The target is a DUF3297 family protein from Oceanospirillaceae, possibly a single domain of it, and the binder is a nanobody.

Target sequence: MSDSKPELPNHLSINPRSPHYVEACFEFDIGIRFKGKERTDVEEYNISEGWVKVASPTAKDRFGRPLLMKLKGEVEAFYK

Starting nanobody: QVQLQESGGGLVQPGGSLRLSCAASGSISSIFLNGWYRQAPGKQRELVAAIYSDGDTYYADSVKGRFTISRDNAKNTVYLQMNSLKPEDTAVYYCTAREGPFRRNYWGQGTQVTVSS

Co-folded model of the target and the binder:
Amino acid sequence: MSDSKPELPNHLSINPRSPHYVEACFEFDIGIRFKGKERTDVEEYNISEGWVKVASPTAKDRFGRPLLMKLKGEVEAFYK
Amino acid sequence: QVQLQESGGGLVQPGGSLRLSCAASGSISSIFLNGWYRQAPGKQRELVAAIYSDGDTYYADSVKGRFTISRDNAKNTVYLQMNSLKPEDTAVYYCTAREGPFRRNYWGQGTQVTVSS
């Protein structure tokens, strides 16, 4: 017997252009807990290295896009 | 649940234009990311264009300058304007929508685009 959902990887990005994007994982909603609290603004995570990336609400790069901020801490990912 | 319906595909001569539409319906609150993918026979599905809720866009190198993605938020509809079409653009085109960064992708059924003389 096998699962129909792929195991969530250690490192996953929402960006289809990223080498860490795994399309099959996005057949279902994914939850991210950071330091024990669920966040809905995460755009990339790494569990073993213990970080998430979230868009800055105010800071922009030179192209006007939100800068991604890396936040260090315990990460848990799960399918909802 | 979100449902996506593509339209606007068809047969067109090289150099011609088509405009694809993708209407979203169902239990929808907001769209974070829309995309257009295509899959030609015998090839892997590829991302062609994307538009984020903040208006930022992406285009594959193969379509830059010829294709334009746009979105009408009032109608929950995303468009793909395809100009200067080439036989290499022949594919089934799929639209996608995602309601948040780590939310699931919704996929349309696809619309065929055929570029042939």

The site combines strands, loops and a helix, with the target's hydrophobic Leu12, Ile14, Phe26, Ile30 and Ile32 alongside its charged Arg17, Asp29, Glu43 and Arg65. Numbering runs sequentially along each chain, without an antibody scheme. Every structure and outcome here is a model's prediction, untested by experiment.

Each candidate adds nanobody mutations to the parent sequence, the best design so far, and is compared with it.

What do glutamine in place of Asp56, tyrosine in place of Arg98 and isoleucine in place of Asn105 do to the interaction?

Prediction: They loosen it greatly, leaving no reliable pose. In the parent, CDR2's Asp56 forms a salt bridge with the target's Arg65, while CDR3's Arg98 and Asn105 both hydrogen-bond to the target's Tyr21. Any of these polar links could be the costly loss.

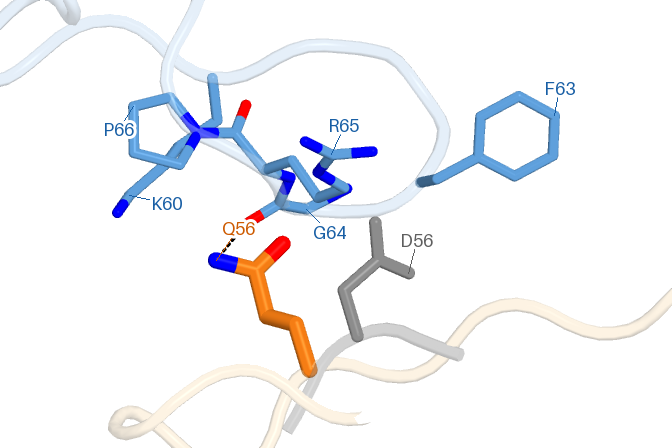
Glutamine in place of Asp56 near the target's Arg65, with the old side chain gray, the new one orange and target residues blue. Throughout, dashed lines are the polar contacts of just the one model drawn; some don't hold up in repeat predictions, and the text doesn't count them.

Would aspartate in place of Phe32 and glutamate in place of Arg104 strengthen the grip?

Prediction: No, it weakens sharply, and no dependable pose emerges. CDR1's Phe32 rests on the target's Ile14, and CDR3's Arg104 lies against the target's Phe28 and Asp29. Acids plausibly suit neither a greasy neighbour nor a negative one.

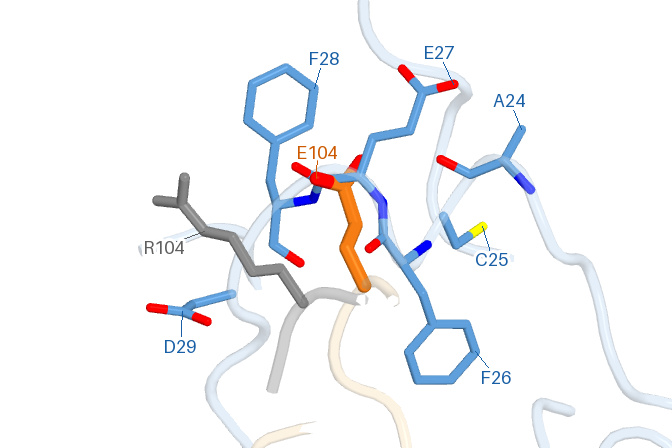
Glutamate in place of Arg104, overlaid on the parent's pose, near the target's Phe28 and Asp29.

What happens to binding with methionine in place of Phe32 and glutamate in place of Tyr52?

Prediction: It probably stays level. Methionine keeps the packing on the target's Ile14, and CDR2's Tyr52 has only a glancing contact with the target's Asn15 and Pro16 to lose. The parent stays.

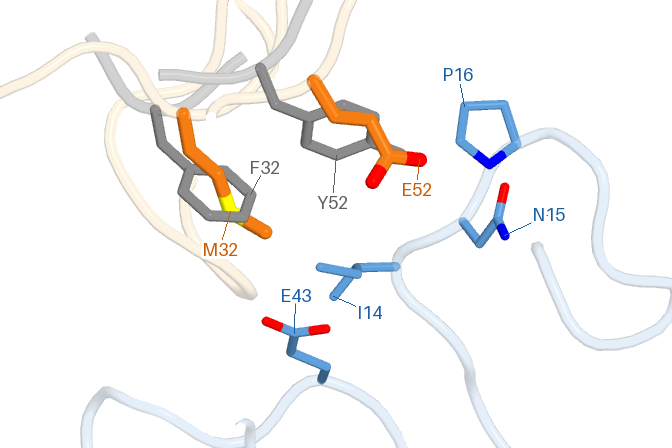
Methionine in place of Phe32 and glutamate in place of Tyr52, with the target's Ile14, Asn15 and Pro16.

Are phenylalanine in place of both Tyr52 and Arg98, and lysine in place of Arg103, likely to hurt the interaction?

Prediction: Yes, badly, and the pose becomes uncertain. Lysine keeps the charge that pairs with the target's Asp29, and position 52 is peripheral. Suspicion falls on position 98, where phenylalanine cannot reproduce arginine's hydrogen bonds to the target's Tyr21 and Ile14 backbone.

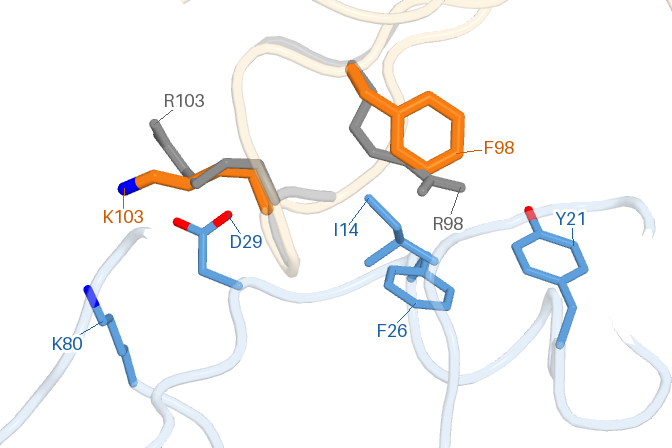
Lysine in place of Arg103 and phenylalanine in place of Arg98, with the target's Ile14, Tyr21 and Asp29.

How would a binder with tyrosine in place of Phe32, glutamate in place of Leu33 and threonine in place of Asn105 fare?

Prediction: Likely better, and it becomes the parent sequence. The contacts do not explain why. Tyr32 only brushes the target's Ile14 and Glu43, and position 33 has no lasting contact before or after. Thr105 keeps a backbone hydrogen bond to the target's Phe26, but both bonds to its Tyr21 disappear.

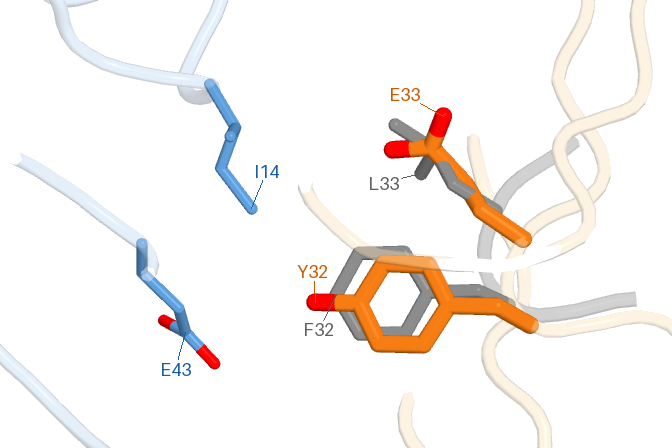
Tyrosine in place of Phe32 and glutamate in place of Leu33, with the target's Ile14 and Glu43.

What do tryptophan in place of Arg98 and tyrosine in place of Arg103 do to the interaction?

Prediction: They loosen it severely, with no trustworthy pose. The parent's arginines bond to the target's Ile14 backbone and Asp29, respectively. Rigid, uncharged rings are probably poor stand-ins.

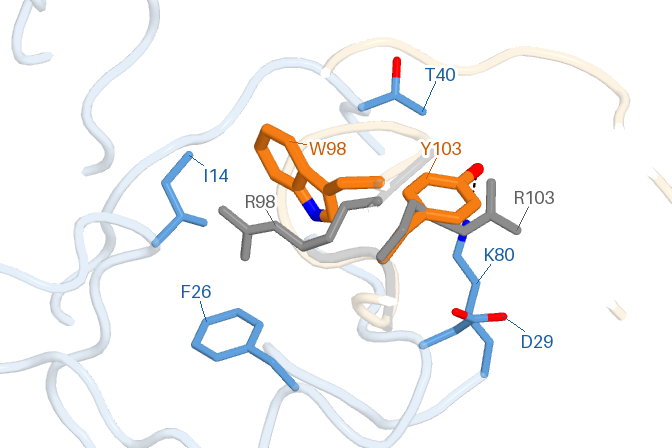
Tyrosine in place of Arg103 and tryptophan in place of Arg98, with the target's Ile14 and Asp29.

Would leucine in place of Arg98 and threonine in place of Pro101 strengthen the grip?

Prediction: No, it weakens greatly, and the binder finds no settled position. Leucine's side chain cannot hydrogen-bond, and threonine may relax the CDR3 turn where proline meets the target's Ile14 and Glu43.

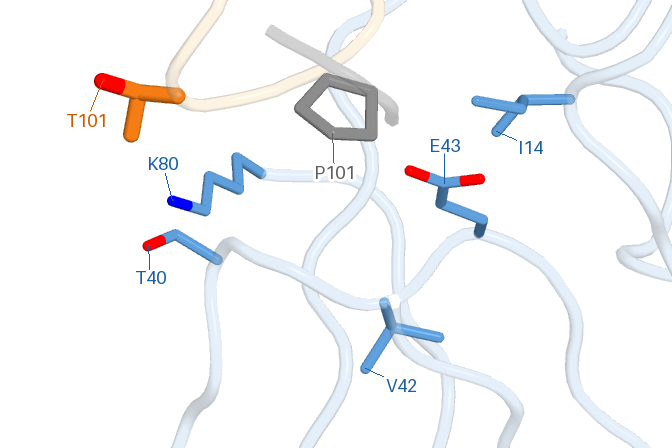
Threonine in place of Pro101, overlaid on the parent's pose, near the target's Ile14 and Glu43.

What happens to binding with valine in place of Arg98 and leucine in place of Phe102?

Prediction: It probably deteriorates steeply, without a credible pose. Phe102 nestles among the target's Leu12, Ile14, Phe26, Ile30, Ile32 and Tyr45. Leucine may underfill that pocket, though losing Arg98 could suffice.

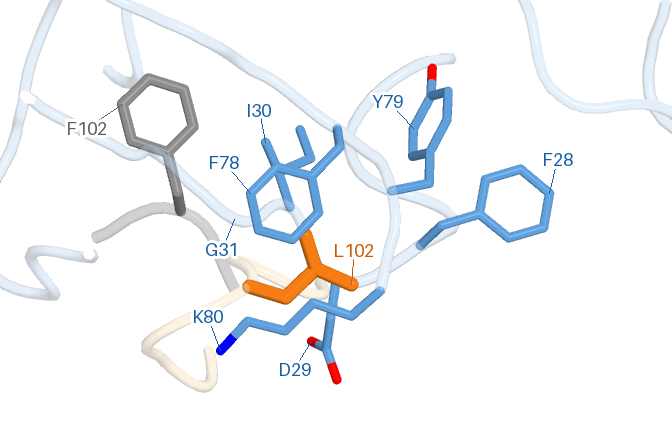
Leucine in place of Phe102, overlaid on the parent's pose, near the target's Phe28, Asp29 and Ile30.

Are tyrosine in place of Ser53 and serine in place of Thr105 likely to hurt the interaction?

Prediction: No, they should help, and both carry forward. Where serine made no stable contact, Tyr53 reaches lightly to the target's Glu43, Ala55 and Pro66. Ser105 loses the backbone bond to the target's Phe26, but the binder's Tyr32 and Asp54 now pack on the target's Glu43 and Arg65, respectively. Broader contact around CDR1 and CDR2 may account for the gain.

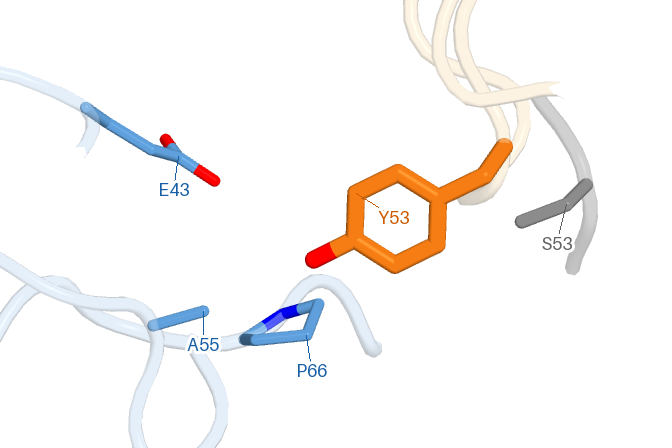
Tyrosine in place of Ser53, with the target's Glu43, Ala55 and Pro66.

How would a binder with proline in place of Glu99, serine in place of Pro101 and threonine in place of Ser105 fare?

Prediction: Likely far worse. Pro101 sits snugly on the target's Asp41, Val42 and Glu43, whereas serine only skims that area. Position 99 stays out of contact and Thr105 restores its backbone bond, so position 101 is the likeliest cause.

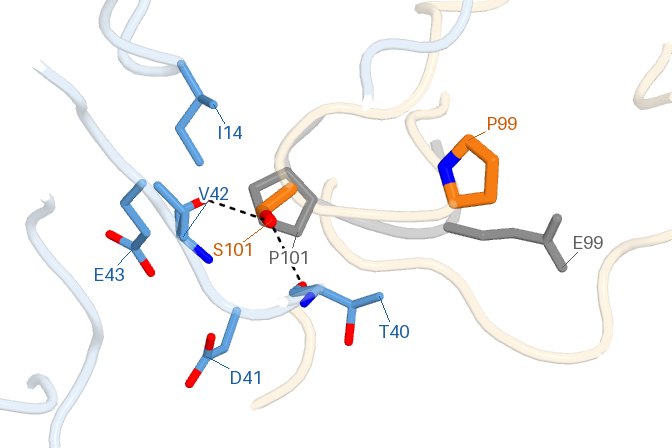
Serine in place of Pro101 and proline in place of Glu99, with the target's Asp41, Val42 and Glu43.

What do glutamine in place of Glu33 and arginine in place of Tyr58 do to the interaction?

Prediction: They loosen it markedly. CDR2's Tyr58 lies against the target's Pro16 and Arg17, while arginine merely grazes its Asn15, perhaps repelled by its Arg17. Gln33 gives up a faint touch on the target's Ile14.

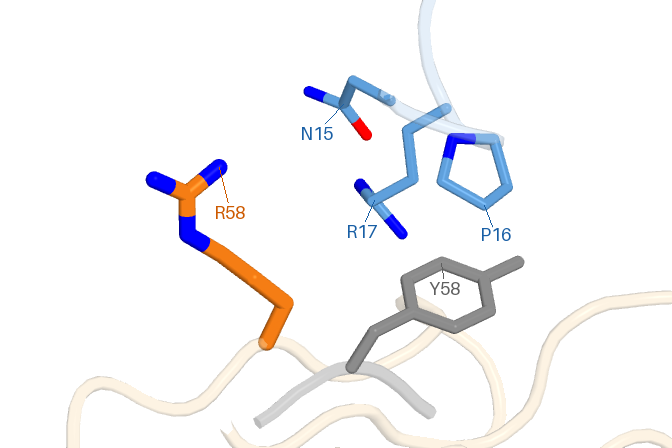
Arginine in place of Tyr58, with the target's Asn15, Pro16 and Arg17.

Would glutamate in place of Asn34 and serine in place of Pro101 strengthen the grip?

Prediction: No, it weakens drastically, with no clear pose. Asn34 has no regular target contact, which points toward the lost proline packing, although a new charge could also disturb the nanobody itself.

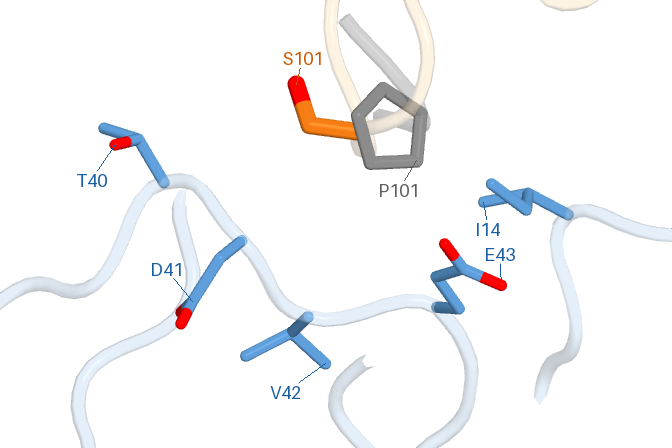
Serine in place of Pro101, with the target's Asp41, Val42 and Glu43.

What happens to binding with proline in place of Glu99 and serine in place of Gly100?

Prediction: It probably improves, and this candidate becomes the parent. The only new contact at these positions is Ser100 brushing the target's Thr40. Adding proline and removing glycine may stiffen CDR3 in a useful shape. Pro99 is evidently compatible with this site, at least with Pro101 intact.

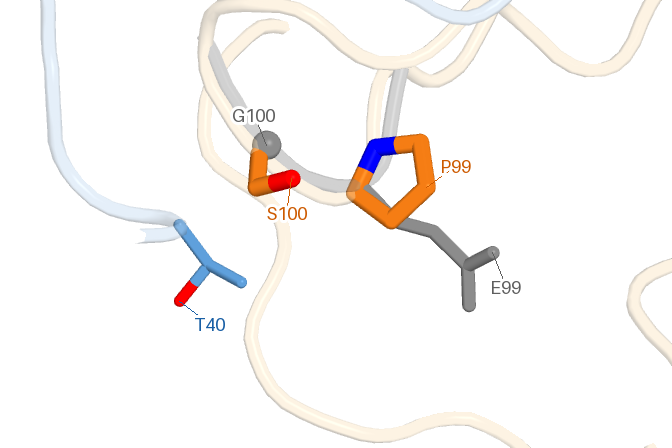
Serine in place of Gly100 and proline in place of Glu99, with the target's Thr40.

Are leucine in place of Ser100 and methionine in place of Arg103 likely to hurt the interaction?

Prediction: No, it probably stays the same, so the parent is kept. Leucine packs more fully on the target's Thr40. Arg103 by now only grazes the target's Asp29, as does methionine, so its charge seems dispensable.

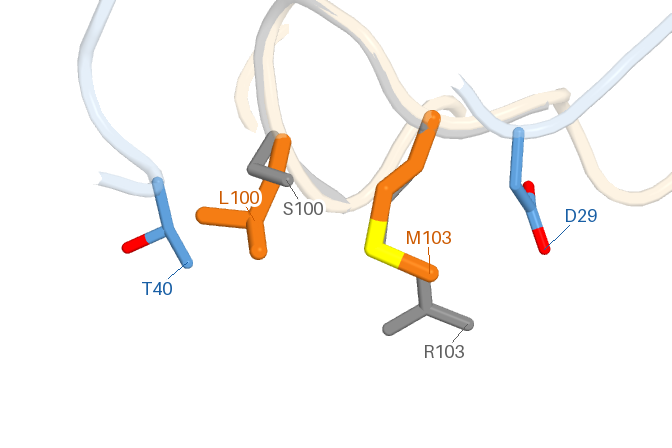
Methionine in place of Arg103 and leucine in place of Ser100, with the target's Asp29 and Thr40.

How would a binder with glutamate in place of Asp56, asparagine in place of Arg98 and leucine in place of Phe102 fare?

Prediction: Likely much worse, with no convincing pose. In the parent, Asp56 pairs with the target's Arg17 and Arg65, Arg98 packs on its Ile14, and Phe102 fills its pocket. With all three altered, blame cannot be assigned.

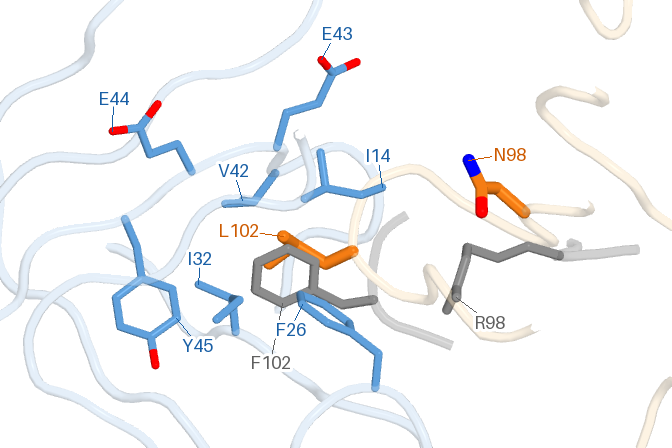
Leucine in place of Phe102 and asparagine in place of Arg98, with the target's Ile14, Phe26 and Ile32.

What do alanine in place of Tyr53 and serine in place of Pro101 do to the interaction?

Prediction: They loosen it greatly, leaving the pose unresolved. Tyr53 now packs on the target's Pro66, and Pro101 on its Asp41 to Glu43 stretch. Smaller side chains probably leave gaps at both spots.

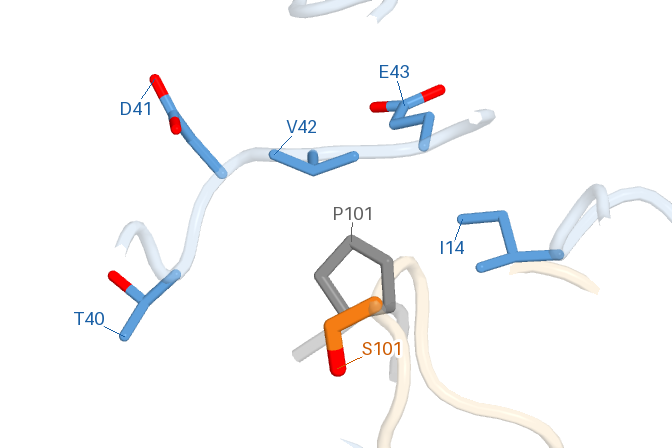
Serine in place of Pro101, with the target's Asp41, Val42 and Glu43.

Would glutamate in place of Asp56 and tyrosine in place of Arg98 strengthen the grip?

Prediction: No, it weakens sharply, and no firm pose remains. Glutamate keeps its negative charge, but extra length may misalign it with the target's Arg17 and Arg65. Tyrosine may also fit poorly against the target's Ile14.

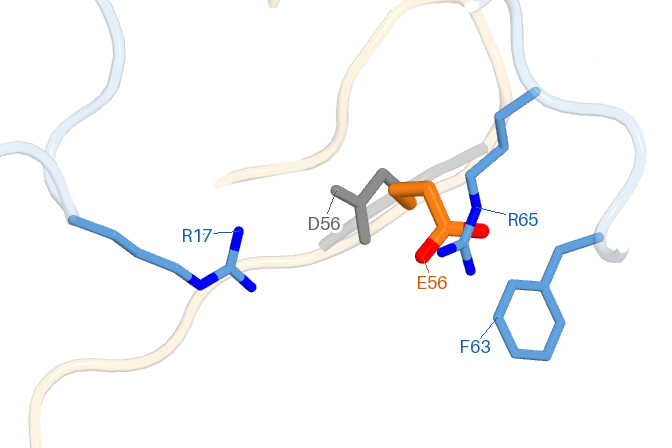
Glutamate in place of Asp56, overlaid on the parent's pose, with the target's Arg17 and Arg65.

The best design carries Tyr32, Glu33, Tyr53, Pro99, Ser100 and Ser105. It is predicted to bind far better than the starting nanobody, with a confidently modelled interface.

Final nanobody: QVQLQESGGGLVQPGGSLRLSCAASGSISSIYENGWYRQAPGKQRELVAAIYYDGDTYYADSVKGRFTISRDNAKNTVYLQMNSLKPEDTAVYYCTARPSPFRRSYWGQGTQVTVSS

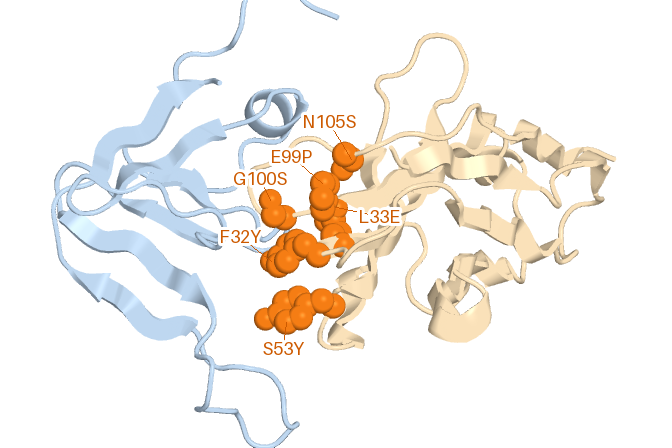
The whole final complex, with the target pale blue, the binder pale orange and side chains that differ from the start as orange spheres.

The predictions favor a CDR3 with Phe102 in the target's hydrophobic pocket, Pro101 against its Asp41 to Glu43 stretch, Arg98 on its Ile14 and Arg104 paired with its Asp29. Proline and serine at binder positions 99 and 100 may brace this loop, while positions 100 and 103 also accept hydrophobic side chains.

Around that core, they favor binder tyrosines: Tyr32 on the target's Ile14 and Glu43, Tyr53 on its Pro66, and Tyr58 on its Pro16 and Arg17. The binder's short, acidic Asp56 suits the target's Arg17 and Arg65.

They argue against replacing the binder's Arg98 or Pro101, shrinking Phe102, changing Asp56, or bringing like charges together at binder positions 58 and 104. None of these mutations appears alone, so each warning is an inference, best supported for Arg98 and Pro101, whose replacement accompanies a large predicted loss every time.